The starting design is an antibody Fv modelled against the copper resistance protein NlpE from Bacteroidales.

Target sequence: MTSPLASGMDSIAGTYCGVLPPDVETTLTLNADGTYLLIQTFKEKQNEQERLRGTFQVLDYNILMLVHPSSGEHTFYKVKDANHIILIDSFGNEPKKENRDNYALIKK

Starting design: VH: QITLKESGPTLVKPTQTLTLTCTVSGFSLEDYLIHWIRQPPGKALEWLGVINIVGEKAYNAAFMSRLTITKDNSKNQVVLTMNNMDPVDTATYYCARSSSGDKQKEYWGQGTLVTVSS VL: DIQMTQSPSSLSASVGDRVTITCKASQDIEDNLAWYQQKPGKAPKLLIYDATERDTGVPDRFSGSGYGTDFTFTISSLQPEDIATYFCQQKYDRARTFGQGTKLEIK

A model of the two together, with the target as the first chain:
């Protein structure tokens, strides 16, 4: 028997991919246990790759708050639908409409 | 039960600093944003500012030189400080909870009337 | 800043009438608009969120429509208890900008 939050975690769990400005290939894996794996490839830095493991919380059913493992810095995403999350600011604001799709990660 | 309650002085003299406290229950300040909004008698609602779950603030440009919003998550309190009060600042002051989600139902306090006069 | 222009500023109607109030946003706010009812001495009460969605317990006679910049709030059959001031509010950015309000009276 799952709570609404546990059920929300199961529906959100998965691997999301996209290219975030400025030209950063991003793979974000969200696990049902509230952990994430972030892999980013920076084309502007000769394809340097960074790998991070941290924790996230789901707030208000569709806001993901990721915590950086070292700095404690927060990164926020909004779940738009079953296959689609978008990077947002810490007040919950999406990028402006004309640029919004550039900040999307799509579930594999 | 989600509640917000504004408390502080009901009368302030011109030039003095107003300090209002919003005390919340039924939810954590670590999970929700708190706005301050005011309404002068017979006039429209005016947004003053917001503090988010990580303690970042944003203020209405018209008031930003005079406003400070702070919070203490352990006390369930959000504090509004407004300097250099003027009779035109007479209003009912509200705190309100919002979320970052698409379903942004806001919960409001009952409000507290602050009168600024000599 | 996003400005919300609400009209009319006041409205007088009879019980049973259809009442329509409009709000225009100074920029595209998508569906990030709420409608509130405020009675004297009380905090605003949410009626409609996301431009078209009734809050829990709000009677069916209240409805909202619109997207982008032009929004409409409708009371399909005015009841005596609907005497109040009505406000729109944008939630597109971190601010909460309100319309000027519409004072609704019964003839």
């Amino acid at each position: 028997m799952t709570s609404p939050l546990a059920s929300g975690m199961d529906s959100i769990a998965g691997t999301y991919c996209g290219v975030l400005p400025p030209d950063v290939e991003t793979t974000l894996t969200l696990n049902a246990d509230g952990t994430y794996l972030l892999i980013q490839t920076f084309k502007e830095k000769q394809n340097e790759q960074e790998r991070l493991r941290g924790t996230f919380q789901v707030l208000d059913y569709n806001i993901l708050m990721l915590v950086h493992p070292s700095s404690g810095e927060h990164t926020f995403y909004k779940v738009k639908d079953a296959n689609h999350i978008i990077l947002i600011d810490s007040f919950g604001n999406e990028p402006k409409k004309e640029n919004r799709d550039n900040y999307a990660l799509i579930k594999k | 039960q989600i509640t917000l309650k504004e408390s502080g002085p009901t009368l302030v003299k011109p030039t003095q600093t107003l300090t209002l406290t919003c005390t919340v229950s039924g939810f954590s300040l670590e999970d929700y944003l708190i706005h301050w909004i005011r309404q002068p008698p017979g006039k429209a609602l005016e947004w003053l500012g917001v503090i988010n779950i990580v303690g970042e603030k944003a203020y209405n440009a018209a008031f930003m030189s005079r406003l400070t919003i702070t919070k203490d998550n352990s006390k369930n309190q959000v504090v509004l400080t407004m300097n250099n009060m003027d009779p035109v600042d007479t209003a009912t002051y509200y705190c309100a909870r919002s979320s970052s989600g698409d379903k942004q139902k806001e919960y409001w306090g009952q409000g507290t009337l602050v009168t600024v006069s000599s | 800043d996003i400005q919300m222009t609400q009209s009319p500023s006041s409205l007088s109607a009879s019980v049973g009438d259809r009442v329509t109030i409009t709000c225009k946003a100074s920029q595209d706010i998508e569906d990030n608009l709420a409608w509130y009812q405020q009675k004297p001495g009380k905090a605003p009460k949410l009626l409609i969120y996301d431009a078209t969605e009734r809050d829990t317990g709000v009677p069916d006679r209240f409805s909202g429509s619109g997207y982008g910049t032009d929004f409409t709030f409708t009371i399909s059959s005015l009841q005596p208890e609907d005497i109040a001031t009505y406000f729109c509010q944008q939630k597109y950015d971190r601010a909460r900008t309100f319309g000027q309000g519409t004072k609704l009276e019964i003839k």

Numbering runs sequentially along each chain, not by an antibody scheme. Heavy-chain Leu33, Val50, Asn52, Glu56 and Ala58 gather around target Phe91, together with light-chain Arg94. Heavy-chain CDR-H3 reaches target Asp60, Asn62 and Ile63, while light-chain Asp28 and Glu30 pair with target Lys97 and Arg100. All structures and outcomes here are computed rather than measured.

Step 1 combines heavy-chain D31N, L33I, N52V and E56Y. Asp31 grazes target Leu59, Leu33 rests on target Phe91, and Asn52 and Glu56 both touch that ring and hydrogen-bond to target Ser90. Is a gain, a loss or no change expected?

Prediction: A large loss. The variant has no reliable pose, so its contacts are unknown. Removing the polar partners of target Ser90 may contribute, but no substitution can be singled out.

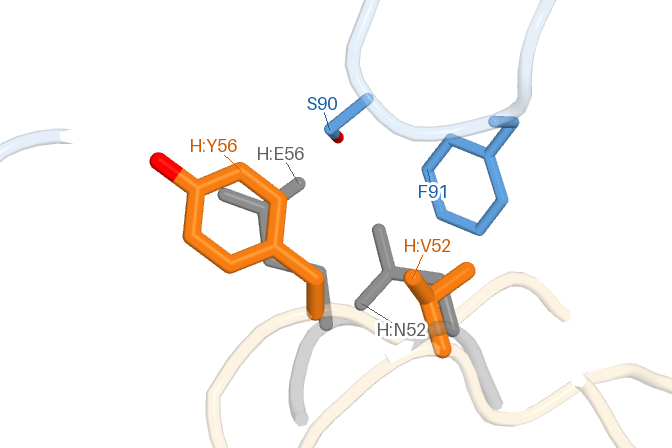
Heavy-chain E56Y and N52V overlaid on the earlier pose near target Ser90 and Phe91, with old side chains gray, new ones orange and target residues blue. Only one of the repeated predictions is pictured each time, with dashes for its possible hydrogen bonds; the discussion ignores those that don't recur across predictions.

Step 2 makes heavy-chain I53L, K57W, S99Y and S100T. Ile53 meets target Phe76, Lys57 skims target Phe91, Ser99 hydrogen-bonds to target Asp60, and Ser100 touches target Ile63. How would the modelled interaction change?

Prediction: It likely wouldn't. Leu53 adds target Leu59, and Trp57 stays peripheral. Tyr99 loses the hydrogen bond to target Asp60, but the Thr100 backbone supplies one, so the changes may offset each other.

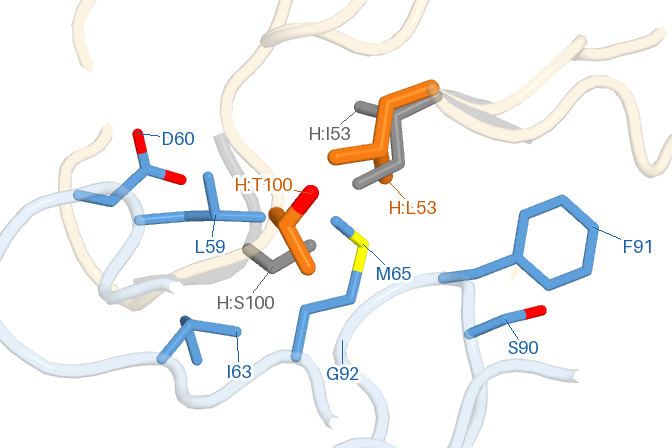
Heavy-chain S100T and I53L among target Leu59, Asp60, Ile63 and Phe91.

Step 3 tries heavy-chain E56Y alone, replacing the CDR-H2 glutamate that hydrogen-bonds to target Ser90 and leans on target Phe91. Should this give the target a stronger partner?

Prediction: No, a much weaker one. Tyr56 touches target Ser90 without the hydrogen bond, and heavy-chain Ile53 leaves target Phe76, although light-chain Tyr92 gains a hydrogen bond to target Arg100. A bulky ring probably fits here less well than a carboxylate that can accept a bond from serine.

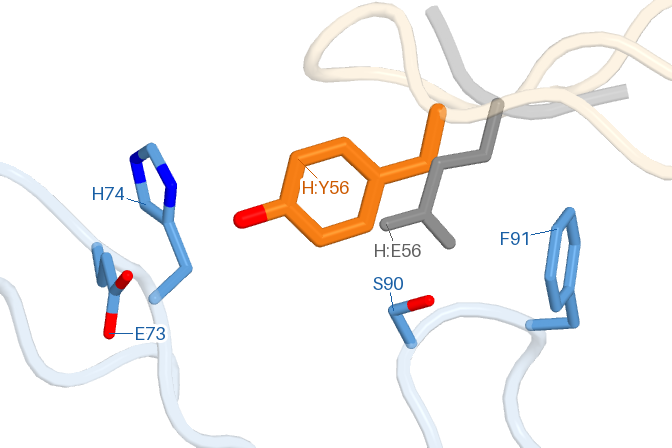
Heavy-chain E56Y beside target His74, Ser90 and Phe91.

Step 4 is heavy-chain V50L, at a CDR-H2 valine lying against target Phe91. Would it strengthen the computed grip?

Prediction: No, it weakens the grip. Leu50 meets the same ring, so the contacts do not explain the loss. Perhaps the longer side chain fits the space less neatly.

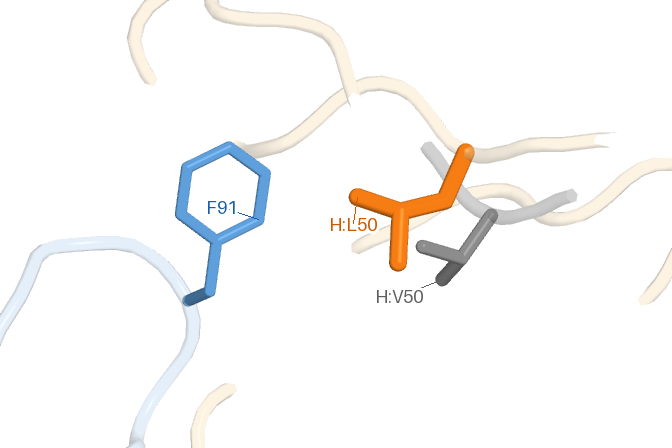
Heavy-chain V50L next to target Phe91.

Step 5 brings heavy-chain N52S, E56D, S98M and K103R. Asn52 and Glu56 hydrogen-bond to target Ser90, Ser98 has no lasting contact, and Lys103 brushes target Asp60. Will the modelled binder engage more strongly?

Prediction: No, less strongly. Asp56 keeps its hydrogen bond, but Ser52 merely touches target Ser90 and Phe91. Met98 and Arg103 make little or no contact, while heavy-chain Asp31 and Tyr32 settle against target Leu59 and Asp60. The smaller residue at 52 is a plausible cause, though it is not isolated here.

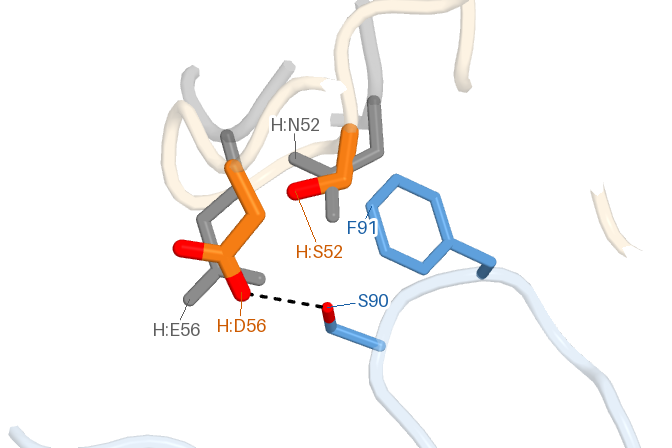
Heavy-chain N52S and E56D with target Ser90 and Phe91.

Step 6 is heavy-chain S100L, at the CDR-H3 serine that touches target Ile63. Is the expected result a gain, a loss or no change?

Prediction: A gain, and S100L is the first substitution carried into the working design. Leu100 keeps target Ile63 and also reaches target Phe76, Phe91 and Gly92. It probably fills a hydrophobic hollow that serine is too small and polar to occupy well.

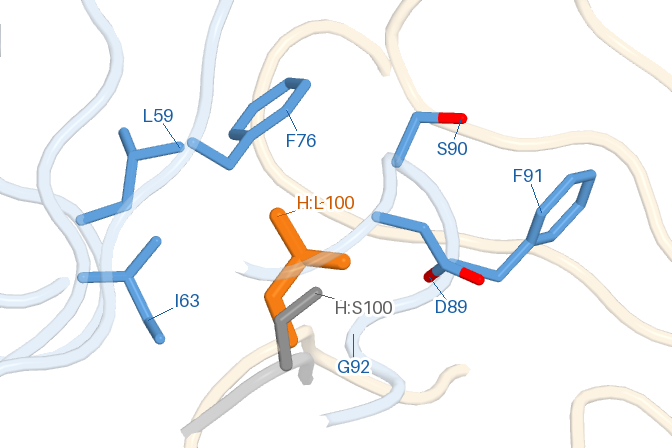
Heavy-chain S100L among target Ile63, Phe76, Phe91 and Gly92.

Step 7 joins heavy-chain I53L, L100F and G101A with light-chain D93S. Ile53 touches target Phe76, Leu100 lies among target Ile63, Phe76 and Phe91, the Gly101 backbone hydrogen-bonds to target Asp60, and Asp93 grazes target Asn93. What would happen to the computed interaction?

Prediction: It would weaken. Phe100 adds target Ile88 and Ser90, Leu53 shifts to target Leu59, and Ser93 stays marginal. However, heavy-chain positions 99 and 101 lose hydrogen bonds to target Asp60, and heavy-chain Asn52 loses one to target Ser90. Extra bulk in CDR-H3 may displace its neighbours, though the cause cannot be assigned.

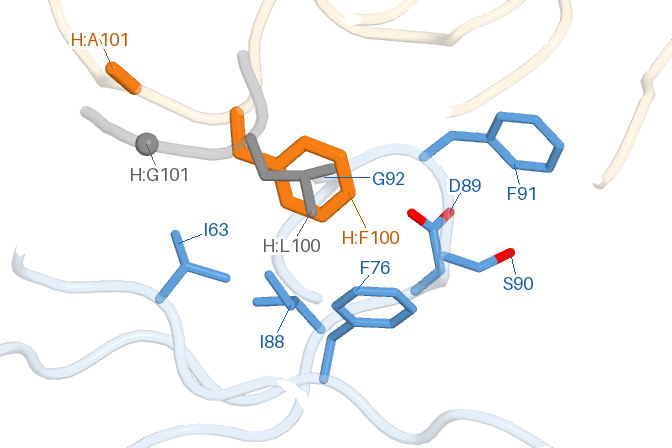
Heavy-chain L100F and G101A near target Ile63, Phe76, Ile88 and Phe91.

Step 8 is heavy-chain K57L, at a CDR-H2 lysine that only skims target Phe91. Is the target expected to get a stronger partner?

Prediction: No, an equivalent one, so the working design keeps lysine. Leu57 hardly reaches the ring either, which suggests that it buries little of its hydrophobic surface.

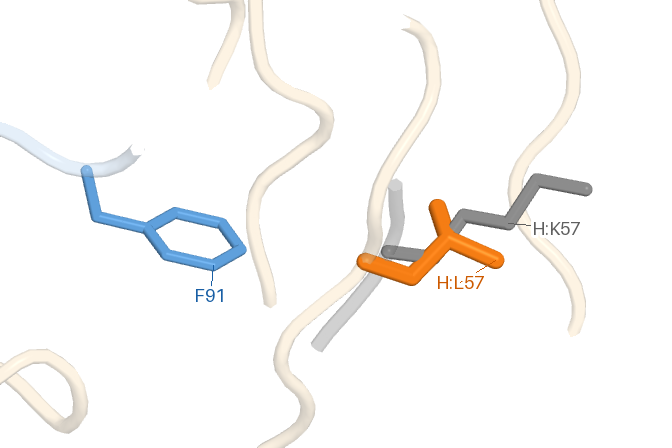
Heavy-chain K57L and target Phe91.

Step 9 replaces the same lysine at the fringe of target Phe91, through heavy-chain K57Y. Would an aromatic ring tighten the modelled grip?

Prediction: No, binding stays roughly where it is, and lysine remains. Tyr57 makes only glancing contact, while heavy-chain Glu56 slips off target Phe91. Position 57 seems too peripheral to matter much.

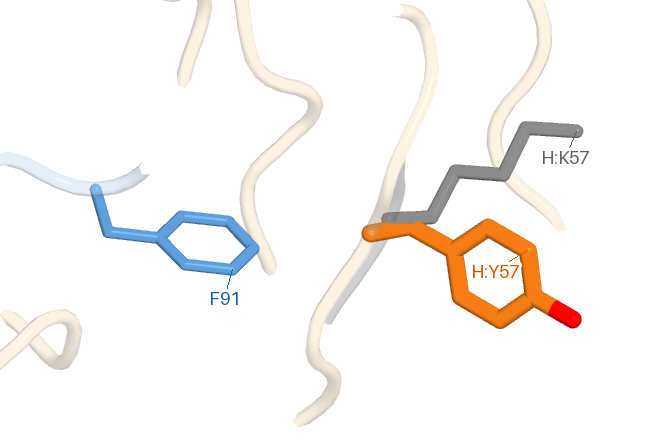
Heavy-chain K57Y and target Phe91.

Step 10 is light-chain E30K. This CDR-L1 glutamate lies against target Lys97 and forms a salt bridge with target Arg100. Will the computed engagement be stronger?

Prediction: No, far weaker. Lys30 holds no stable contact with the target. Reversing the charge removes the salt bridge and probably adds repulsion from this basic patch.

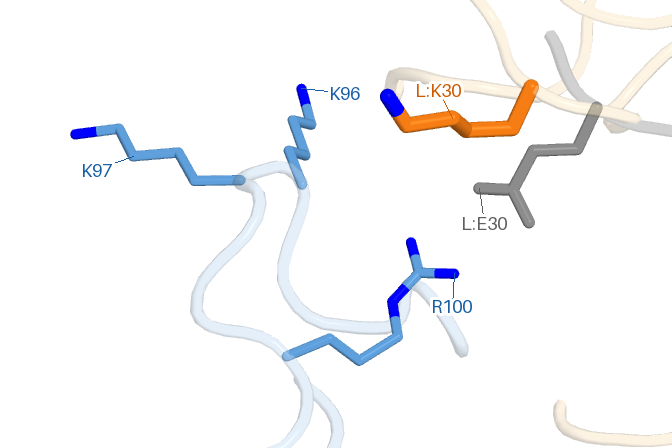
Light-chain E30K near target Lys96, Lys97 and Arg100.

Step 11 combines heavy-chain Y32V, N52Y, S99H and L100W. Tyr32 has no persistent contact, Asn52 and Ser99 hydrogen-bond to target Ser90 and Asp60 respectively, and Leu100 occupies the hollow beside target Phe91. Should we expect a gain, a loss or no change?

Prediction: A large loss. No dependable pose emerges from which to read contacts. Large rings at 52 and 100 could crowd the interface, but that is conjecture.

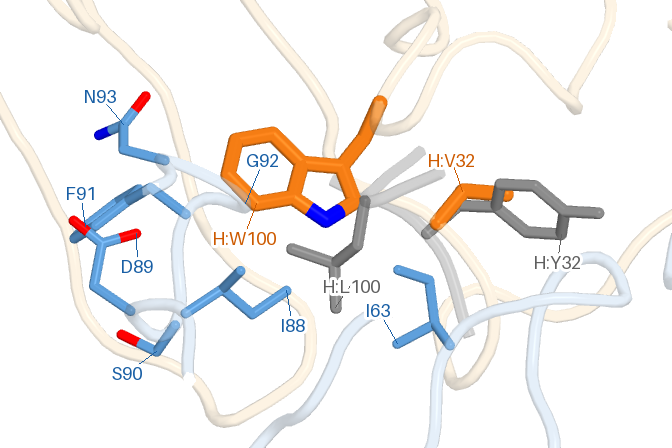
Heavy-chain L100W and Y32V overlaid on the earlier pose, with target Ile63, Ile88, Ser90 and Phe91.

Step 12 is heavy-chain D31L, at a CDR-H1 aspartate that just reaches target Leu59. How would it alter the modelled interaction?

Prediction: It would strengthen it, and D31L joins the working design. Leu31 lightly brushes target Gln57, Leu59 and Met65, and the heavy-chain Leu100 backbone gains a hydrogen bond to target Asp60. Such light contacts explain little, but this largely nonpolar edge may suit leucine better than a charge.

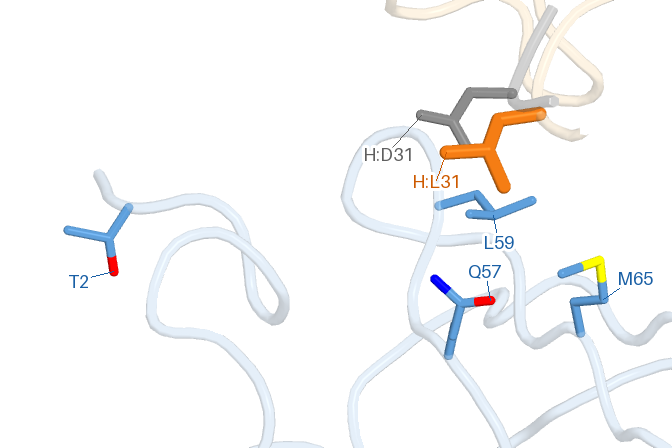
Heavy-chain D31L beside target Gln57, Leu59 and Met65.

Step 13 is light-chain K91L, at a CDR-L3 lysine in faint contact with target Asn93. Should the target now have a stronger partner?

Prediction: No, a comparable one, and the substitution is not kept. Leu91 remains marginal. Heavy-chain Lys103 gains a hydrogen bond to target Asn93, while losses include the salt bridge from light-chain Arg94 to target Asp89 and the backbone bond from heavy-chain Leu100 to target Asp60. These shifts may roughly balance.

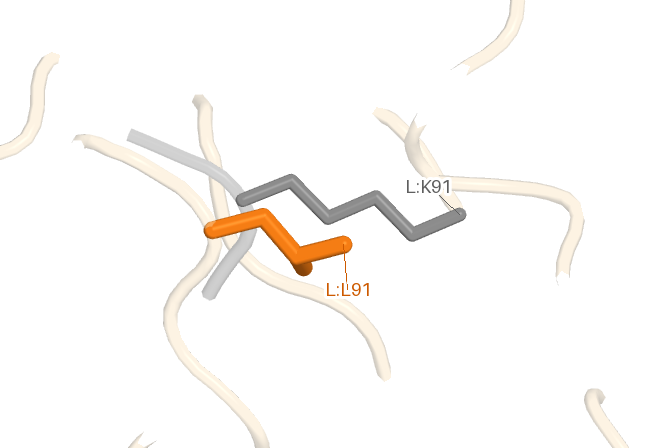
Light-chain K91L, with no target residue near enough to draw.

Step 14 makes heavy-chain Y32R, N52T, E56D and G101S. Tyr32 now grazes target Asp60, the Gly101 backbone hydrogen-bonds to that aspartate, and Asn52 and Glu56 hydrogen-bond to target Ser90. Would the set strengthen the computed grip?

Prediction: Yes, it strengthens binding, and all four enter the working design. Arg32 forms a salt bridge with target Asp60, while Ser101 touches target Asp60 and Ile63 and hydrogen-bonds to target Asn62. Asp56 retains the bond to target Ser90, and Thr52 rests against target Ser90 and Phe91. The new polar pairings may outweigh the former hydrogen bonds from heavy-chain 52, 100 and 101, but no substitution earns the credit alone.

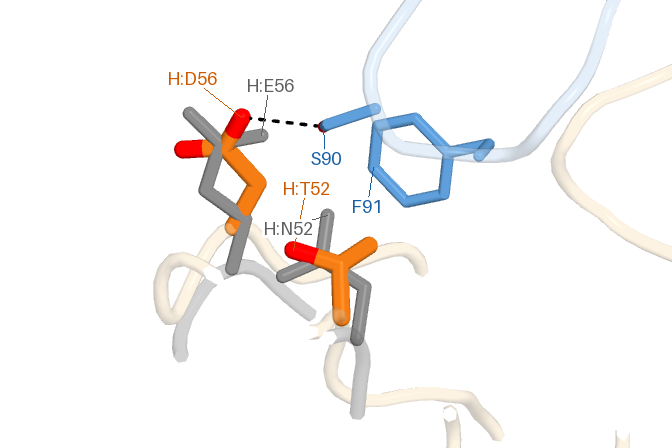
Heavy-chain N52T and E56D beside target Ser90 and Phe91.

Step 15 is heavy-chain T52S, which trims a methyl group from the threonine resting on target Ser90 and Phe91. Will the modelled binder engage more strongly?

Prediction: No, less strongly. Ser52 has the same partners, so the contacts offer no clear explanation. The methyl may improve the fit, which would agree with the loss in step 5, where serine also occupies this position.

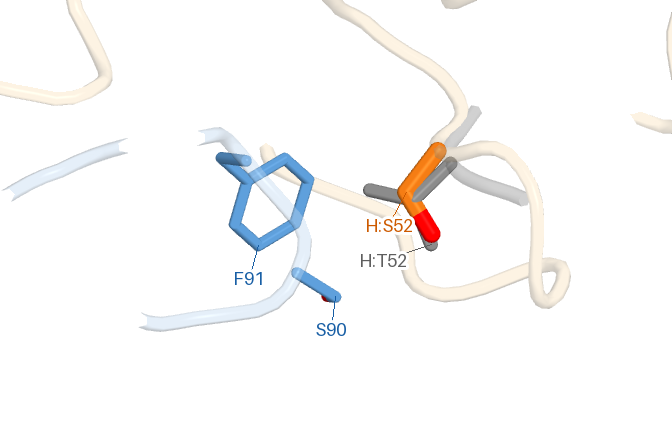
Heavy-chain T52S with target Ser90 and Phe91.

Step 16 is light-chain E30W, replacing the glutamate that touches target Lys97 and pairs with target Arg100. Is a gain, a loss or no change expected?

Prediction: A large loss. Trp30 lies against target Lys96 and Arg100 but cannot form a salt bridge. Since lysine also fares badly here, the negative charge appears to be what counts.

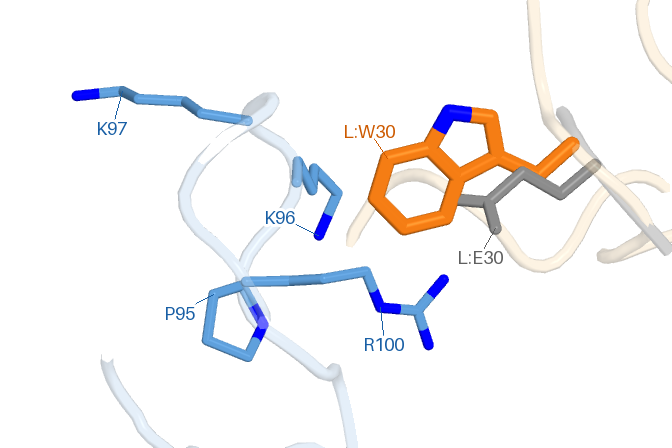
Light-chain E30W near target Lys96, Lys97 and Arg100.

The best design overall is the working design from step 14, carrying heavy-chain D31L, Y32R, N52T, E56D, S100L and G101S with an unchanged light chain. It is predicted to bind far better than the start, and its interface is modelled with confidence.

Final design: VH: QITLKESGPTLVKPTQTLTLTCTVSGFSLELRLIHWIRQPPGKALEWLGVITIVGDKAYNAAFMSRLTITKDNSKNQVVLTMNNMDPVDTATYYCARSSLSDKQKEYWGQGTLVTVSS VL: DIQMTQSPSSLSASVGDRVTITCKASQDIEDNLAWYQQKPGKAPKLLIYDATERDTGVPDRFSGSGYGTDFTFTISSLQPEDIATYFCQQKYDRARTFGQGTKLEIK

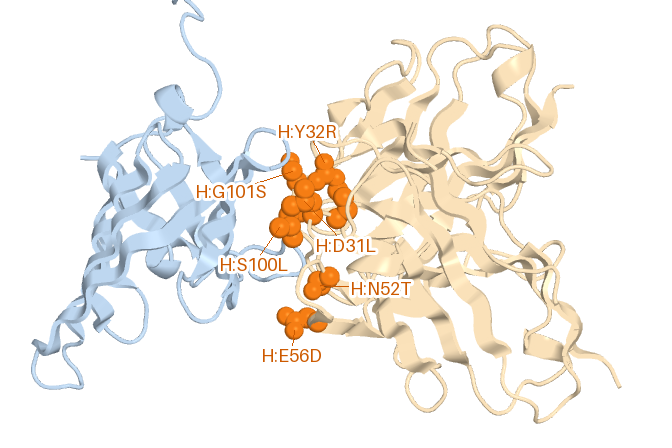
The whole final complex, with the target pale blue, the binder pale orange and side chains that differ from the start as orange spheres.

The predictions favor a binder that fits closely around target Phe91, using heavy-chain Leu33, Val50 and Ala58 with light-chain Arg94. A medium-sized hydrophobic residue, leucine, suits heavy-chain 100, where it spans target Ile63, Phe76 and Phe91, and leucine is also preferred to aspartate at heavy-chain 31. Beside target Ser90, they favor an acidic hydrogen-bond acceptor at heavy-chain 56 and threonine over serine at heavy-chain 52.

Around this core, they favor complementary charges. The clearest case is light-chain Glu30 facing target Arg100, accompanied by light-chain Asp28 and Asp93 at target Lys97 and Lys96. Heavy-chain Arg32 and Ser101 appear to suit target Asp60 and Asn62, though they are supported only as part of a group. Heavy-chain 57 and light-chain 91 seem indifferent to the substitutions tried.

The predictions argue against removing the acid at light-chain 30, lengthening heavy-chain Val50 to leucine, or placing tyrosine at heavy-chain 56. Aromatic rings at heavy-chain 52 and 100 also look best avoided, with less certainty because they appear only alongside other substitutions.